The starting design is a 65-residue helical minibinder, modelled against a DUF433 domain-containing protein from Halobacteria.

Target sequence: MSSIVRTEDILGGEPRIEGTRIGVRHVAGKVVDAGYAPAYVADQLDISLGAVYEALSYYYDNIEEIRAVERENAETRDRLRESSLQPKEPVS

Starting binder: SREQRDAIITYLVLQKIKSEEKRVGRFLSFNEQEAIELEAKKKYGLSSKDSDIVLEFVIPYAVER

The predicted pose of the binder on its target:
């Protein structure tokens, strides 16, 4: 059975699946928000289905925490995507 | 800037993954993709935070294909 752990220098201390760099928010984002099947996510990320369900269990017990972390990461991701995927003029 | 550097490295990591997939004729597993990302972390001296930012794009690539 997989565990959800926190380590300060991995994902900034975010809850994650033990032995991986896959955070609870990554799993929740794909399953809950994007609607991918849990088994498909497990297969594509090389984790057990049990690990996916452990992450979802943590998410539903800690929704505010995970949503806050996702908001912060989404802002960074969007800025990065704008910079690299749609370059226009060099900014500086 | 640090964000522009992370964007460039993220692009290079994804291109290397895609190039390797073309070479071997199959999709790489997530573990194989992560090995490429971690090699880039070492090569470019990324902090853990910067490496986690690159991973933010590798995970969707693995799931959304």

Nothing here was measured in a lab: the structures and the effects on binding are all computed.

The binder's third helix makes most of the contacts, running past target residues R21, H26, R77 and K30. Its second helix sits by the target's I22, L45 and D46 and forms salt bridges with R21, while its first helix reaches R79 and L80. Each variant is made from, and compared with, the best design so far, called the parent sequence.

The first variant, L55->E, is predicted to bind much more weakly. The leucine, in helix 3, rests against target R21, and with glutamate there is no reliable bound pose. An acid beside an arginine looks attractive, but the binder's E34 and E37 already pair with R21, so another may crowd negative charge while giving up nonpolar packing.

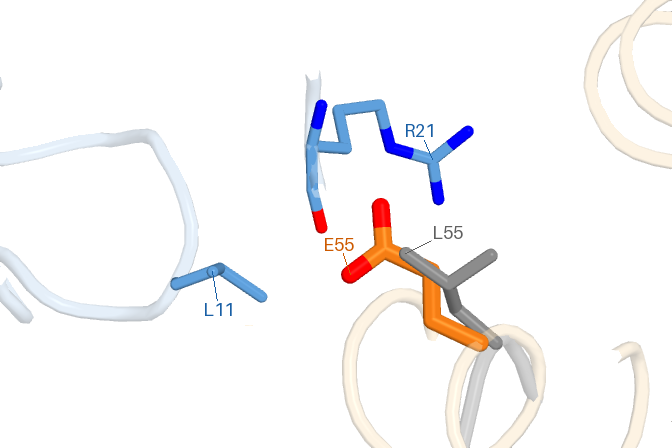
L55->E overlaid on the parent's pose, with the old side chain in gray, the new one in orange and target residues L11 and R21 in blue. Dashes in these pictures mark polar contacts in a single prediction; the text counts only contacts that most of the models share.

Together, T10->L and E56->Y are expected to reduce affinity sharply. Binder T10 has no lasting contact, whereas E56 forms salt bridges with target R25 and R77 and a hydrogen bond with H26. The variant cannot be placed with confidence. Removing the acid from this basic patch is the likelier cause, though the substitutions are not tested separately.

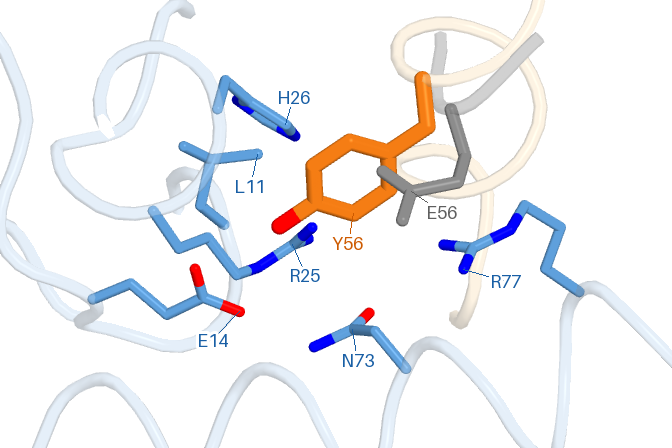
E56->Y overlaid on the parent's pose, near target R25, H26 and R77.

For A7->H with F30->K, the predicted effect is strongly negative. Binder A7 only grazes the target, but F30 lies against target I22, L45 and D46. No convincing pose emerges, perhaps because lysine suits that largely nonpolar patch poorly, although the bulkier histidine could also interfere.

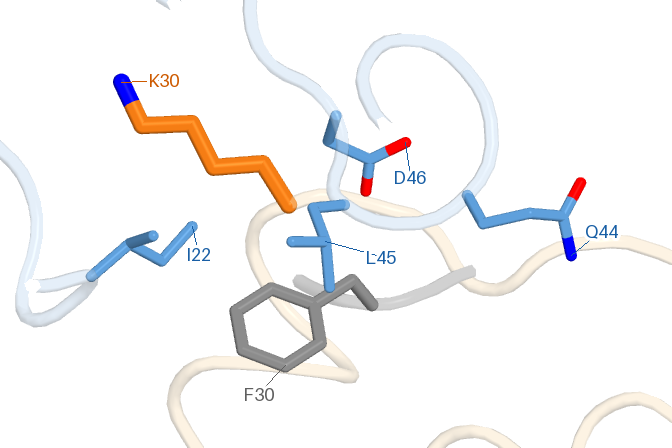
F30->K overlaid on the parent's pose, beside target I22, L45 and D46.

I8->R is predicted to bind much more tightly, and this variant becomes the parent sequence. Neither side chain at this helix 1 position keeps a contact with the target, so the contacts do not explain the gain.

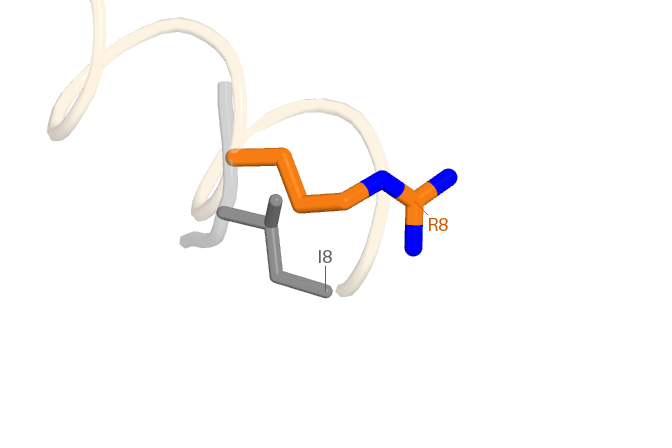
I8->R, with no target residue near enough to draw.

F57->D is predicted to be highly deleterious. The phenylalanine in helix 3 leans on target R77 and L80, and the aspartate variant finds no dependable pose. Even with an arginine nearby, this spot seems to need a broad nonpolar surface more than a complementary charge.

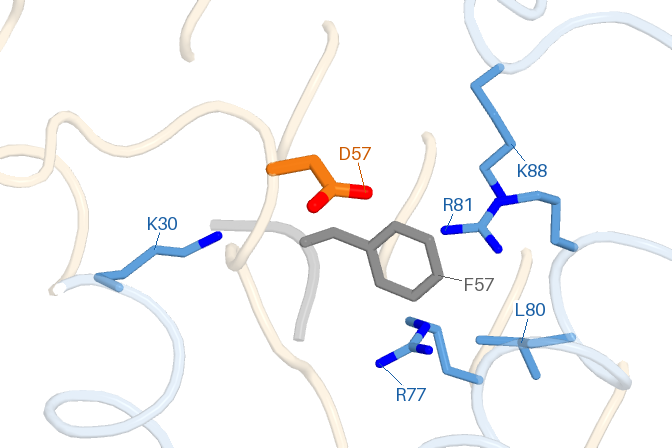
F57->D overlaid on the parent's pose, with target R77, L80 and R81.

Combining Y11->L with K49->W is expected to reduce affinity greatly. Binder Y11 makes no persistent contact, while K49 touches target I10 and forms a salt bridge with D9. The variant's placement is uncertain, and the cause could be the lost charge, the bulk of tryptophan or a change within the binder's fold.

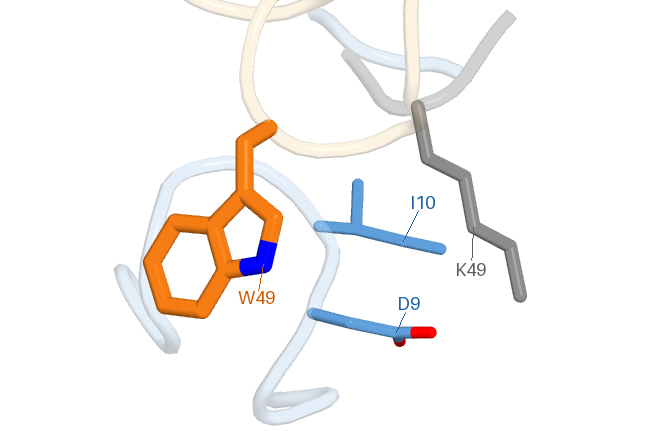
K49->W overlaid on the parent's pose, next to target D9 and I10.

With I53->W, the modelled interface deteriorates. The isoleucine in helix 3 meets target T76 and L80. Tryptophan keeps both and also reaches N73 and R77, and binder D52 gains a salt bridge to target R21. More contact is not always better: the large ring may fit awkwardly against the target helix.

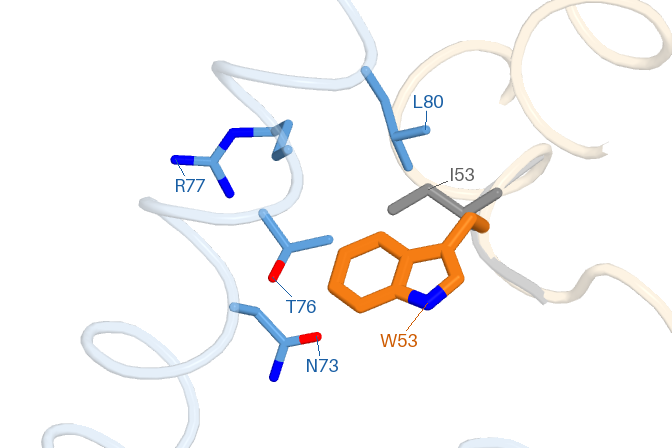
I53->W against target N73, T76, R77 and L80.

The pair E3->D and E56->D is predicted to be beneficial, and both are carried forward. Binder D3 keeps the contacts with target R79 and L80. D56 retains those with target R25 and H26, adds a salt bridge to R77 that the current parent lacks, and no longer sits near the target's negative E70. Binder D6 also picks up target L80. The shorter acid at 56 may place its charge better, but either substitution could contribute.

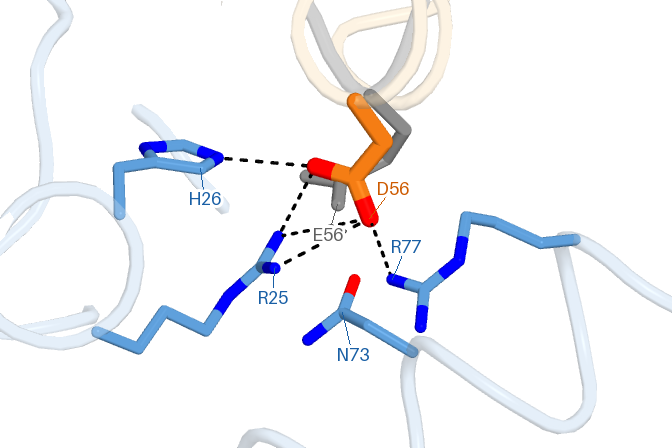
E56->D among target R25, H26, N73 and R77.

A variant carrying F27->L and N31->K is predicted to bind far more weakly. Binder position 27, in a loop, has no stable contact before or after. Lysine at 31 keeps the backbone hydrogen bond to target D46, but neither it nor F30 packs against that residue any longer, and the bridge from binder K49 to target D9 disappears. The fit around D46 may be disturbed, with no new salt bridge to compensate.

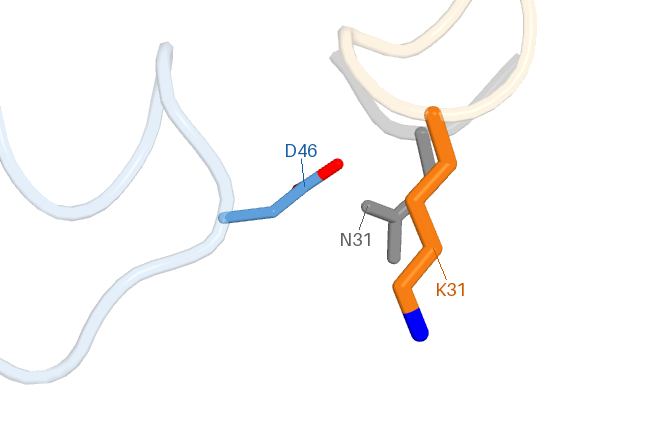
N31->K beside target D46.

A40->G has a large negative predicted effect. Neither residue holds a contact with the target, although binder K49 again loses its bridge to target D9. Glycine makes helices more flexible, so it may loosen helix 2 and the interface it supports.

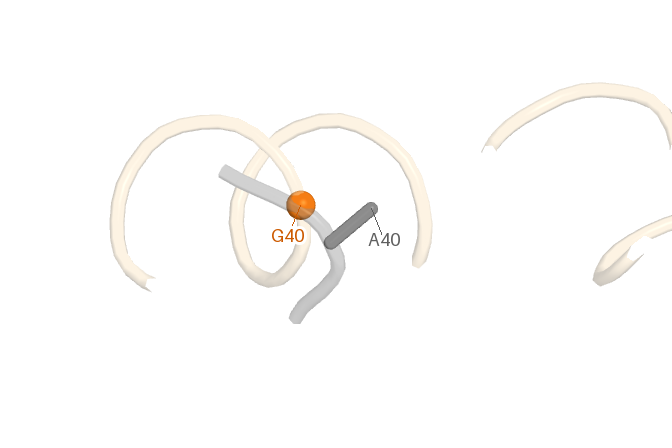
A40->G, with no target residue close enough to show.

D6->I is expected to enhance affinity, and it joins the parent sequence. Both side chains reach from helix 1 to target L80, but a hydrophobic residue is plausibly the better partner for leucine. Elsewhere, binder N31 gains a hydrogen bond to target D46, binder S51 bonds to target R21, and binder K41 no longer sits near that like-charged arginine. Binder K49 lets go of target D9, which suggests that this salt bridge is dispensable.

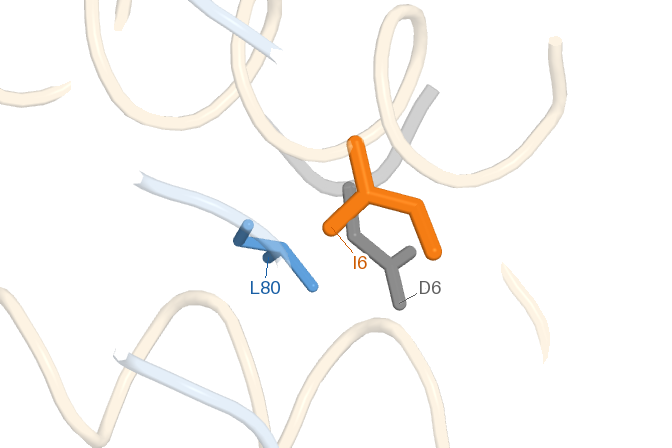
D6->I next to target L80.

When F30->L and F57->I are made together, the modelled interface deteriorates badly. Binder position 30 still meets target I22 and L45 but loses D46, while position 57 keeps target L80 and R81 but loses R77. Contacts near the binder's C terminus also fall away, as helix 1 gains some with target S84. Being hydrophobic is apparently not enough at one or both aromatic positions.

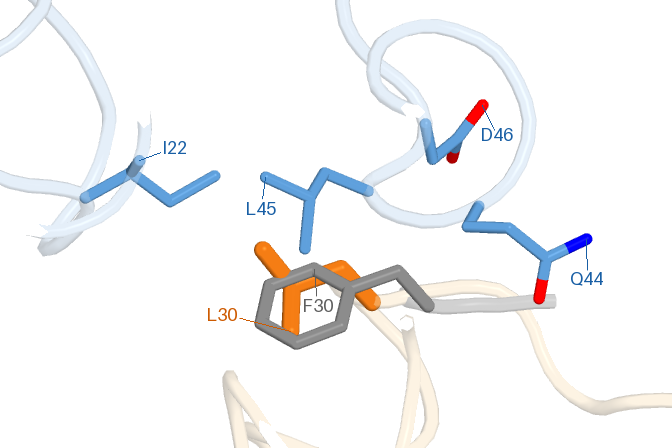
F30->L with target I22, Q44, L45 and D46.

V63->I is predicted to be neutral, so valine stays. At the end of helix 3, both residues touch target K30, Y36 and L45. Isoleucine trades packing against target Y40 for V41, and binder R65 loses its backbone bond to Y40. The site appears to have room for an extra methyl group without rewarding it.

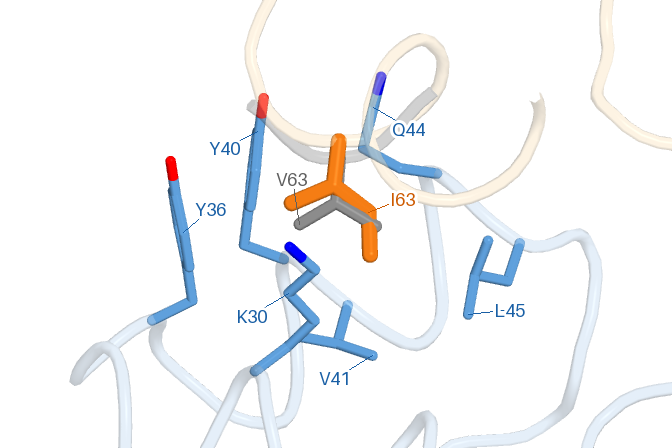
V63->I among target K30, Y36, Y40, V41 and L45.

L38->I leaves predicted affinity about the same and is not kept. Either side chain in helix 2 merely brushes target R21. New contacts from binder R5 and R8 to the target's C-terminal tail bring no evident benefit.

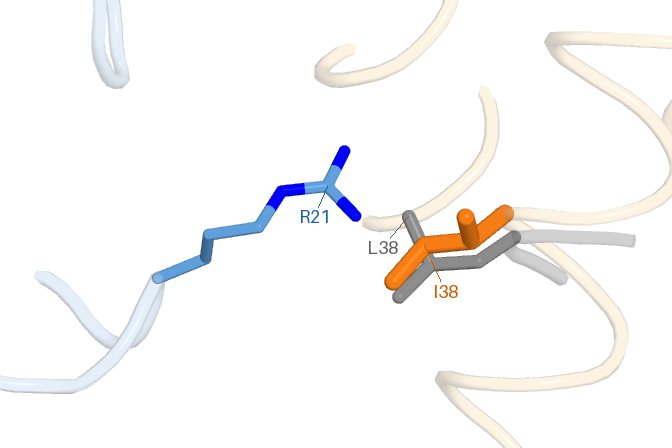
L38->I near target R21.

Pairing Q4->Y with E64->N makes little difference to expected affinity, and the parent sequence stands. Binder Q4 rests on target S83, whereas tyrosine extends to S84, P87 and the backbone of K88 and E89. Meanwhile, position 64 gives up its salt bridge with target K30 and hydrogen bonds to Y36, and binder N31 and A62 lose hydrogen bonding. Gains and losses may cancel, or neither may matter much.

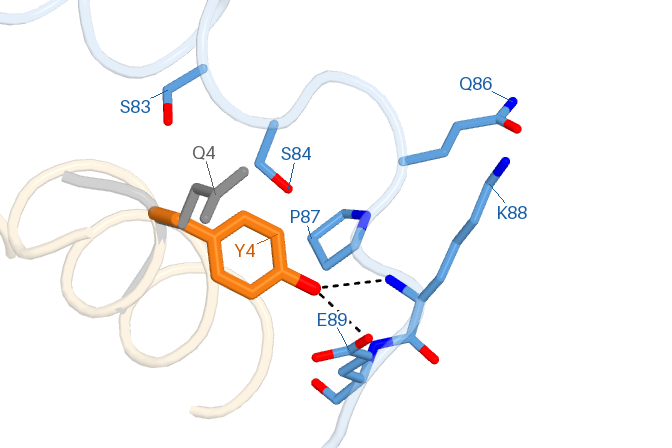
Q4->Y alongside target S83, S84, P87, K88 and E89.

A7->N with L55->K is predicted to be strongly deleterious. Alanine touches target S84, and asparagine adds hydrogen bonds to S83 and the backbone of L80. Lysine still lies against target R21, but now puts a positive charge beside it, and hydrogen bonds from binder S51 to R21 and from N31 to target D46 are lost. Repulsion is a plausible cause, though the effect of N7 cannot be separated.

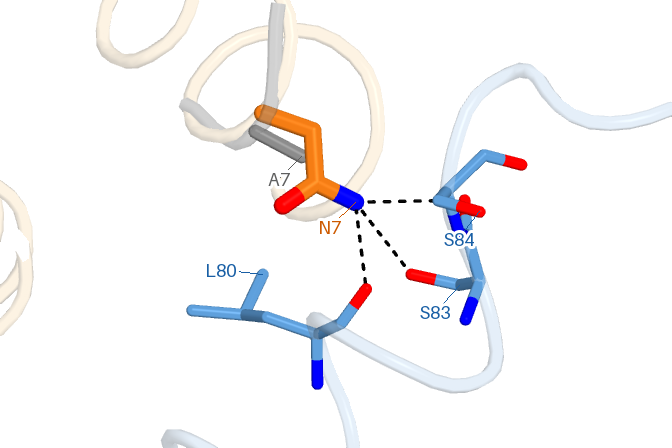
A7->N with target L80, S83 and S84.

The best design of the series carries E3->D, D6->I, I8->R and E56->D. Its interface is modelled with confidence, and it is predicted to bind much more tightly than the start.

Final binder: SRDQRIARITYLVLQKIKSEEKRVGRFLSFNEQEAIELEAKKKYGLSSKDSDIVLDFVIPYAVER

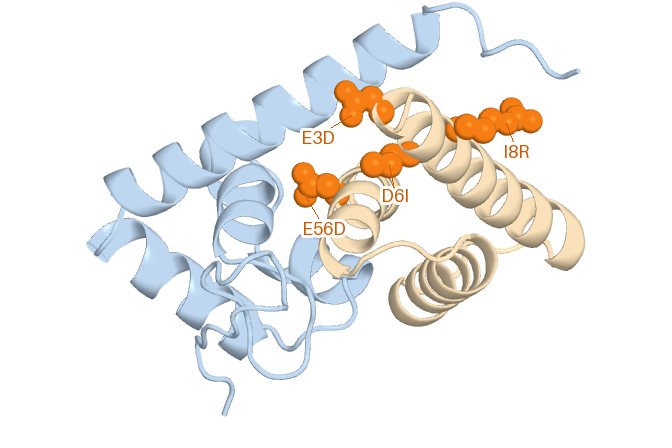
The final complex, with the target in pale blue, the binder in pale orange and the side chains that differ from the start as orange spheres.

For this target, the predictions favor acids facing its basic residues: aspartate at binder position 56 for R25, H26 and R77, aspartate at 3 for R79, and the binder's E34, E37 and D52 around R21. They also favor well-fitted nonpolar side chains, with phenylalanine at 30 against target I22 and L45, phenylalanine at 57 against R77 and L80, isoleucines at 6 and 53 along that same target helix, and leucine at 55 against R21. Asparagine at 31 suits target D46, and position 63 accepts valine or isoleucine. Away from the interface, arginine is preferred to isoleucine at 8, and alanine to glycine at 40.

The predictions argue against charge at binder positions 30, 55 and 57, tryptophan at 53, removing the acid at 56, and shrinking both phenylalanines, although several of these warnings rest on paired substitutions.